Designing a minibinder for a Candidatus Planktophila lacus polyketide cyclase

The target is a polyketide cyclase / dehydrase and lipid transport protein from Candidatus Planktophila lacus.

Target sequence: MSDMSSSTISIDAPLDQVAATLFAIADYPQWSGAFKKVDVLESDGQGRATKATLSVDAGAVKDVVTLNFEWAEAPSKVTFSLEDANILTKMDGAYLLKSLDSDTTSVTYELSVGLSMPIPAMMITKQEKSTIESALKQLKEHIEG

Starting binder sequence: SERLEELLESDREFRAWLESQPEVRSEEEIERRMQMFRMFRRLIRYLGFPGADDAADDEEALRRALLRRQ

Structure prediction before any mutation:
Amino acid sequence: MSDMSSSTISIDAPLDQVAATLFAIADYPQWSGAFKKVDVLESDGQGRATKATLSVDAGAVKDVVTLNFEWAEAPSKVTFSLEDANILTKMDGAYLLKSLDSDTTSVTYELSVGLSMPIPAMMITKQEKSTIESALKQLKEHIEG
Amino acid sequence: SERLEELLESDREFRAWLESQPEVRSEEEIERRMQMFRMFRRLIRYLGFPGADDAADDEEALRRALLRRQ
Repeated sequence: MSDMSSSTISIDAPLDQVAATLFAIADYPQWSGAFKKVDVLESDGQGRATKATLSVDAGAVKDVVTLNFEWAEAPSKVTFSLEDANILTKMDGAYLLKSLDSDTTSVTYELSVGLSMPIPAMMITKQEKSTIESALKQLKEHIEG
Repeated sequence: SERLEELLESDREFRAWLESQPEVRSEEEIERRMQMFRMFRRLIRYLGFPGADDAADDEEALRRALLRRQ
């Protein structure tokens, strides 16, 4: 079933509002502290980024990642994968959205990351889960707050 | 904080794993790999969509806690 870490959260907003926020990749620097810059390299015919470069500034650690995004199953699903990065060797993920009712949306975030440095798989999974949970909490707070 | 305790536990677990690896033979090599592990942990936390909270204070607290034990 899943070789990816995942978690699910409920957000008190309609699915289209959650999707509008989550899928606006270029807007992430306006409310996400981690992404200093987003450069949309390619877009589909609906203005959604299909390839983007995201600049991450985590203080002593900086990276620039280029991600490909797949929108074929939007708004219920978007997936992304790593095309290029300086430190990471893998970054695969998905957001899955499901309407629970007209005012409530279930969001599942799936993530798998990799480095060339040997680390036990369970420790990578623990970090993935922590990252997923933080990301979902921030999305919820941004939309609901 | 809960995050500091998570970072300390994560550090202990990875260090124990390193000490069990036959190719890791010195404290200097252990510390070098511990530093890389902390950088990886910090990076991946910031790569969550829609991004991480501010982890800088937690990593500084971890650094101070580790120095007090040495």

Every structure and binding outcome here is a computed prediction, with nothing measured experimentally.

Step 1. E13F, in the binder's first helix, scores about level with the starting design. The glutamate lies against target M123 and forms a salt bridge with K126, while phenylalanine gives up the bridge and touches both M122 and M123. The added hydrophobic contact may offset the lost charge pair. The starting design remains the template, the best design so far, on which the next step builds.

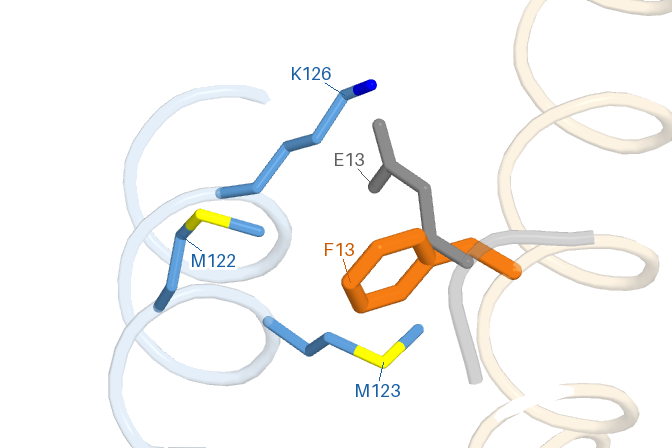
E13F near target M122, M123 and K126, with the old side chain in gray, the new one in orange and target residues in blue. These views use one predicted model apiece and draw its polar contacts as dashes; the text goes by what most predictions agree on, which may be fewer bonds.

Step 2. R42S and R45Q in the second helix, with A52V in the following loop, leave the score essentially unchanged. Serine loses the arginine's hydrogen bond to the backbone of target A58, while Q45 gains hydrogen bonds to target Q127 and S130. Position 52 is peripheral with either side chain. The polar gains and losses may cancel, and the template stays.

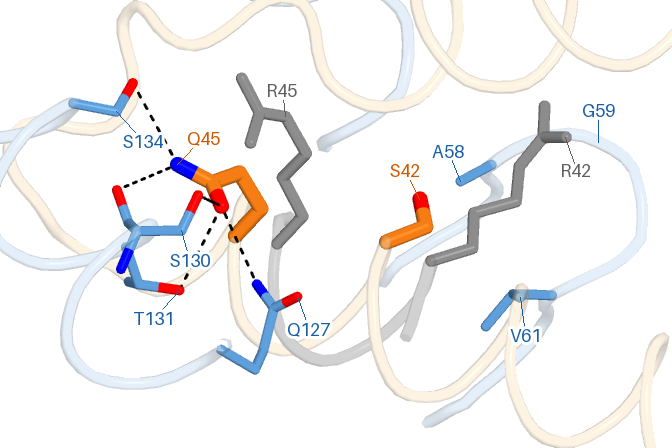
R45Q and R42S with target A58, Q127 and S130.

Step 3. R41M, in the second helix, scores above the template. Both side chains rest against Q127 on the target's C-terminal helix, so an uncharged chain may serve that contact without the cost of partly burying a charge. Further along, the binder's G48 and F49 gain backbone hydrogen bonds to target A135 and Q138, although the salt bridge from E13 to target K126 goes. This variant becomes the template.

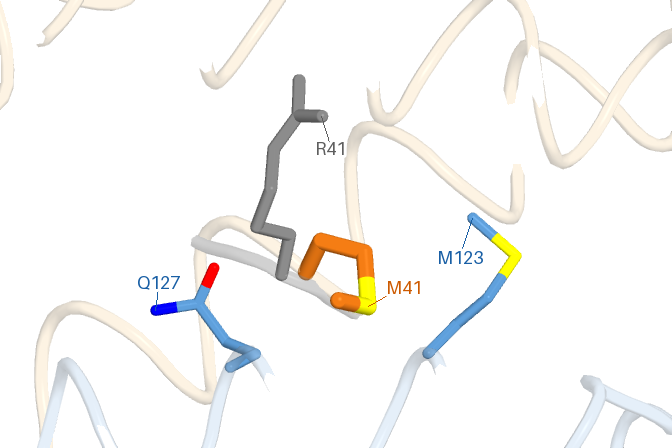
R41M beside target M123 and Q127.

Step 4. With I44V and L47V in the second helix and F49N just beyond it, the design scores above the template. V44 keeps the isoleucine's contacts with target V113 and Q127, and V47 adds V65 and L88 to the leucine's V56 and M91. N49 sheds the ring's contacts with target S32 and F35 but touches A135 and hydrogen-bonds to Q138. The binder's G48 now hydrogen-bonds to target Y109, and P50 meets Y28 and W31. Smaller side chains may let this end of the helix seat more closely, though their contributions cannot be separated. All three carry forward.

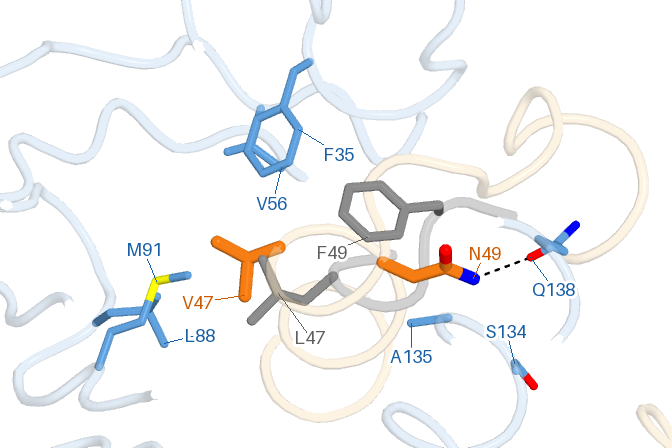
L47V and F49N among target F35, V56, L88, M91, A135 and Q138.

Step 5. F40T, in the second helix, scores below the template. Threonine still touches target L115, as phenylalanine does, so the contacts say little about the drop. A short, polar side chain probably covers less of this hydrophobic loop. F40 stays.

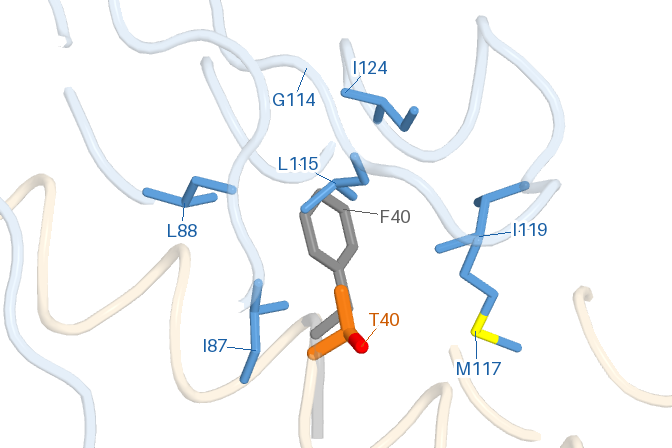
F40T near target I87, L115, M117 and I119.

Step 6. R42N scores about the same as the template, which is retained. Asparagine preserves this second-helix position's hydrogen bond to the backbone of target A58 but loses the contact with V61. Since the serine in step 2 is also tolerated, the arginine's length and charge seem dispensable.

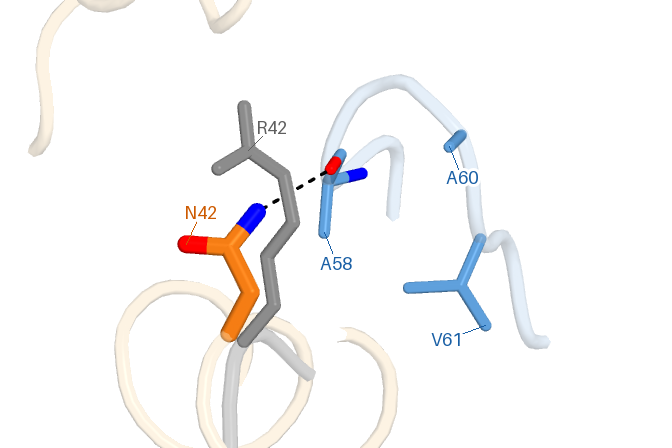
R42N beside target A58, A60 and V61.

Step 7. Combining E13D, R33A and N49Y gives a design that scores far below the template. Positions 13 and 33, in the first and second helices, only graze the target before and after. In the loop, Y49 keeps the asparagine's contacts with target A135 and Q138 and adds S134. Elsewhere, however, the binder's R42 loses its bond to target A58 and V47 parts from V65. The larger ring may shift the helix, but no substitution is isolated, and none is kept.

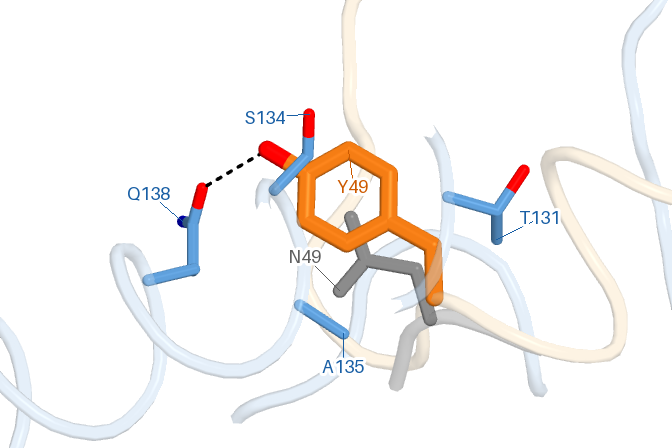
N49Y with target T131, S134, A135 and Q138.

Step 8. F40K in the second helix and D53G in the following loop together score above the template. Where phenylalanine touches target L115, lysine also reaches I87 and M117. Its long aliphatic stem can lie along hydrophobic residues while the charged tip presumably stays solvated. Glycine, like the aspartate, makes little contact, but may let the loop turn more easily. The binder's E9 and E13 also gain salt bridges to target K126. The pair shares the credit and enters the template.

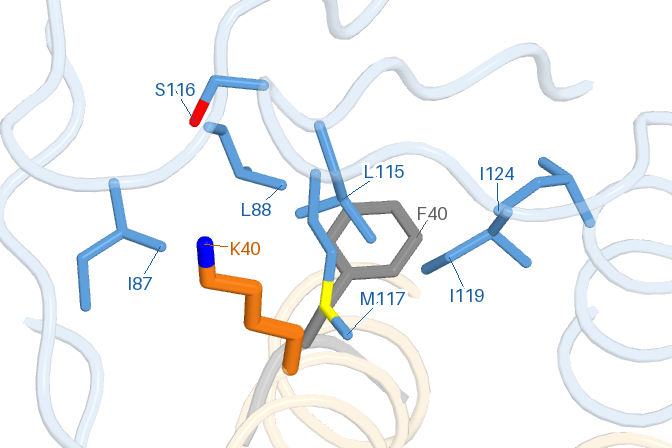
F40K among target I87, L115, S116 and M117.

Step 9. V44A and G48A in the second helix, with A55M in the third, score far below the template. No reliable binding mode is predicted, so only the old contacts offer clues. V44 meets target V113 and Q127, the G48 backbone bonds to Y109, and A55 touches A58. Alanine could leave a gap at 44, and added bulk could crowd either of the other sites. The template is unchanged.

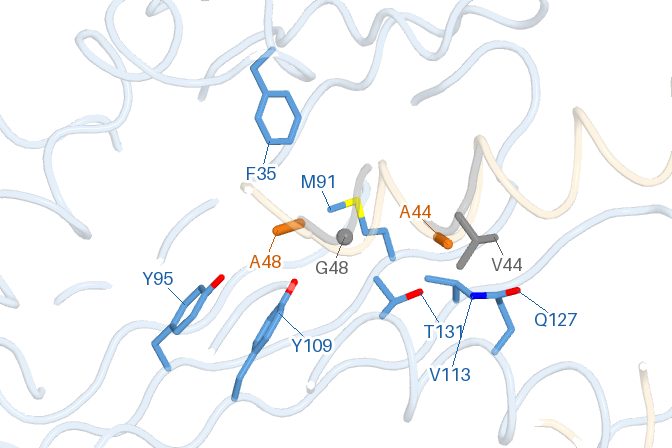
V44A and G48A, overlaid on the template's pose, near target Y109, V113 and Q127.

Step 10. E13M in the first helix, paired with N49W in the loop, scores far below the template. Methionine gives up the salt bridge to target K126 and only brushes M122 and M123. Tryptophan leaves the asparagine's partners, A135 and Q138, for target Y28, and the binder's G48 loses its bond to Y109. Because step 1 tolerates losing the bridge, the bulky tryptophan is the likelier cause. Neither is kept.

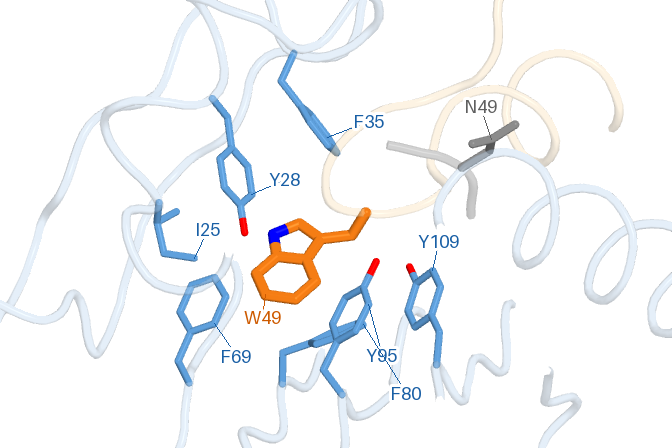
N49W near target Y28, F35 and Y109, with the earlier binder overlaid on the new pose.

Step 11. E6P in the first helix, with V44K and Y46D in the second, puts the score far below the template's. The prediction offers no dependable placement for this binder. In the template, E6 hydrogen-bonds to target S130, V44 meets V113 and Q127, and Y46 lies over A34 and A58. Proline can disrupt a helix, and both new charges land on largely nonpolar contacts, so any of the three could be responsible. All are discarded.

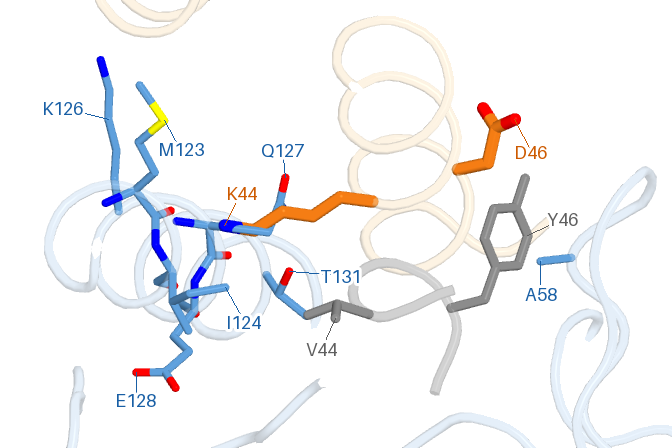
V44K and Y46D, overlaid on the template's pose, with target A58, I124, Q127 and T131.

Step 12. M39R and V47L in the second helix, with G53D in the loop, score below the template. Arginine trades the methionine's contact with target V61 for a hydrogen bond to the A60 backbone. Leucine keeps target V56 and M91 but loses L88, and D53 finds no steady partner. The binder's G48 also loses its bond to target Y109. This partly reverses steps 4 and 8, which is consistent with smaller residues suiting 47 and 53, though R39 may contribute. The template stands.

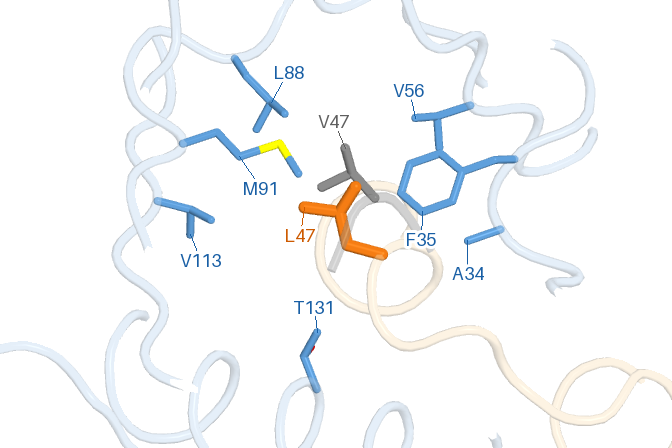
V47L among target F35, V56, L88 and M91.

Step 13. The second-helix pair R42V and L43E scores far below the template and is dropped. No convincing complex emerges. Valine cannot make the arginine's side-chain hydrogen bond to target A58, but step 2 suggests that loss is affordable. L43 nestles among target V61, D63, I87 and L88, where glutamate would put a negative charge into a mostly hydrophobic site beside an aspartate. That makes L43E the stronger suspect.

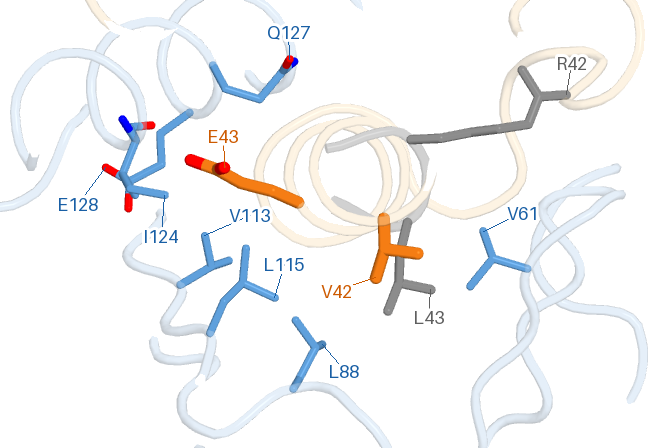
L43E and R42V, overlaid on the template's pose, near target V61, L88 and L115.

Step 14. V44A, R45G and Y46Q, consecutive substitutions in the second helix, score far below the template. The binder adopts a different pose: A44 touches target M123 instead of V113 and Q127, G45 loses the arginine's hold on Q127, and Q46 bonds to Q127 instead of covering A34 and A58. Trimming these neighbours probably removes surface that fixes the helix's position, and glycine may weaken the helix itself. None carries forward.

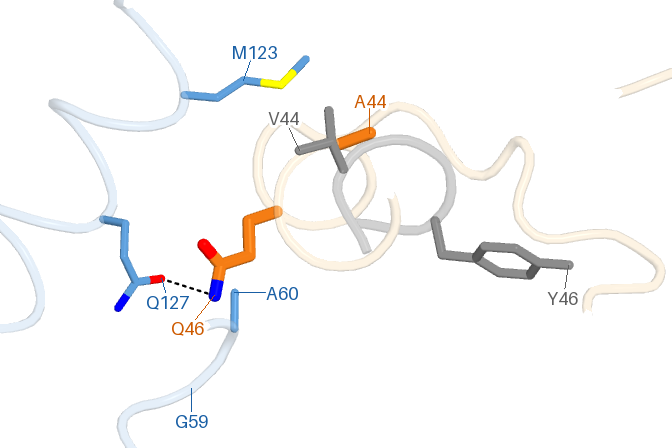
Y46Q and V44A with target G59, A60, M123 and Q127, the earlier binder overlaid on the new pose.

Step 15. F14L, in the first helix, scores below the template. Phenylalanine spans target M117, I119, P120 and M123, where a loop runs into the C-terminal helix, and leucine retains only M123. The binder's R45 also loses its contact with target Q127. Hydrophobicity alone appears insufficient here, with the ring's size and shape also mattering. F14 stays.

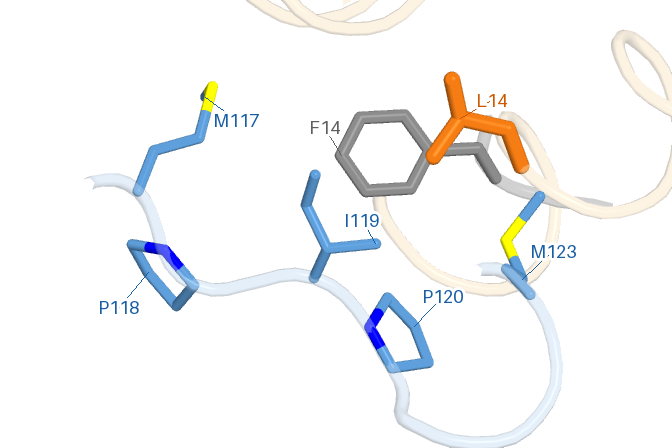
F14L against target M117, I119, P120 and M123.

Step 16. With F14W in the first helix and R42K and Y46L in the second, the design scores far below the template. Tryptophan keeps target I119 and M123 but loses M117 and P120, and the binder's F37 also parts from that loop. K42 preserves the bond to target A58 while losing V61, and L46 keeps A34 and A58 and adds V56. Those two changes look milder, so the larger ring may fit poorly, although it is not tested alone. The template remains.

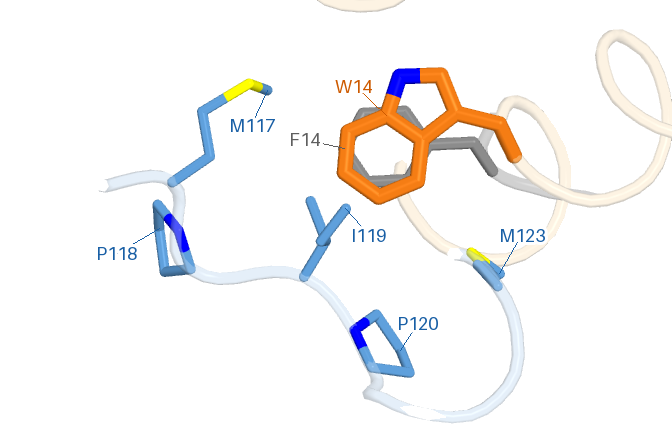
F14W against target M117, I119, P120 and M123.

Step 17. E13D in the first helix, L43S in the second and D54E in the loop score far below the template. The binder's position cannot be predicted with confidence. The acidic swaps keep their charge but alter the reach to their salt-bridge partners, target K126 and K36 respectively. Serine would leave the leucine's site among target V61, I87 and L88 largely empty. As in step 13, losing L43 is the most plausible cause, and nothing is kept.

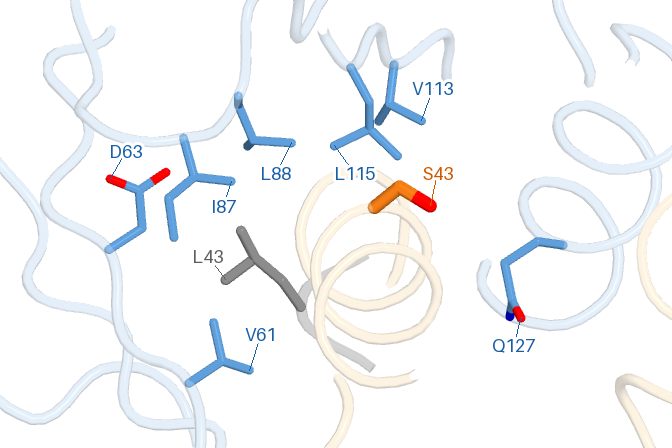
L43S, overlaid on the template's pose, among target V61, D63, I87 and L88.

Step 18. V47I in the second helix and G53E in the loop score below the template, which stays. Isoleucine retains the valine's contacts with target V56, L88 and M91 and adds V65. E53 only skims target Q138, whereas glycine lies near G33 and A34, and the binder's R45 loses its hydrogen bond to Q127. The contacts do not clearly explain the drop, but slight crowding at 47 or a less flexible loop could.

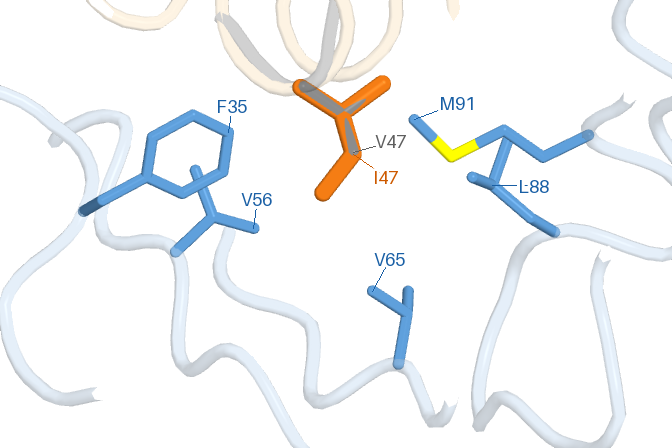
V47I among target F35, V56, V65, L88 and M91.

The best design overall is the template from step 8, carrying F40K, R41M, I44V, L47V, F49N and D53G. It scores far above the start, and its interface is predicted with confidence.

Final binder sequence: SERLEELLESDREFRAWLESQPEVRSEEEIERRMQMFRMKMRLVRYVGNPGAGDAADDEEALRRALLRRQ

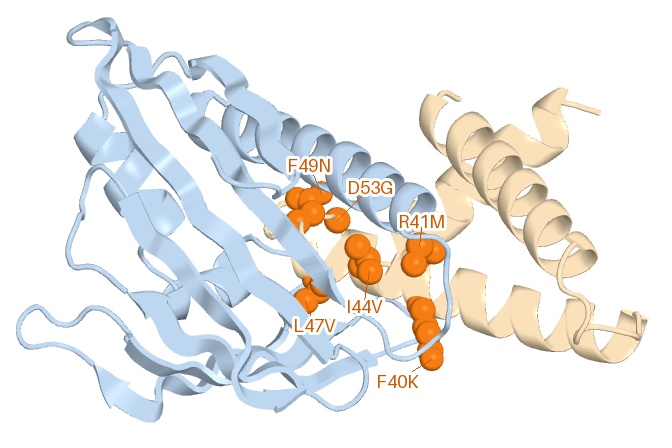
The final complex, with the target in pale blue, the binder in pale orange and side chains that differ from the start as orange spheres.

For this target, the predictions favor a helix with compact hydrophobic residues at its centre: binder L43 against target V61, I87 and L88, V44 against V113, and V47 against V56, L88 and M91. Beside them, Y46 covers target A34 and A58. The helix ends best with G48 bonding to target Y109 and a small polar N49 bonding to Q138, followed by P50 against Y28, W31 and F35, and a glycine at 53. At the other end of the interface, the target's M117 to M123 stretch is best matched by phenylalanine at binder position 14, supported by W17 and F37. Position 40 appears to need a long side chain, and 41 does better with methionine than arginine. Position 42 tolerates smaller polar residues, and the salt bridge from E13 to target K126 seems optional.

The predictions argue against leucine at 14 and threonine at 40. On the weaker evidence of combined substitutions, they also argue against polar or charged residues at 43, alanine or lysine at 44, extra bulk at 47 and 48, large aromatics at 49, tryptophan at 14 and acidic residues at 53.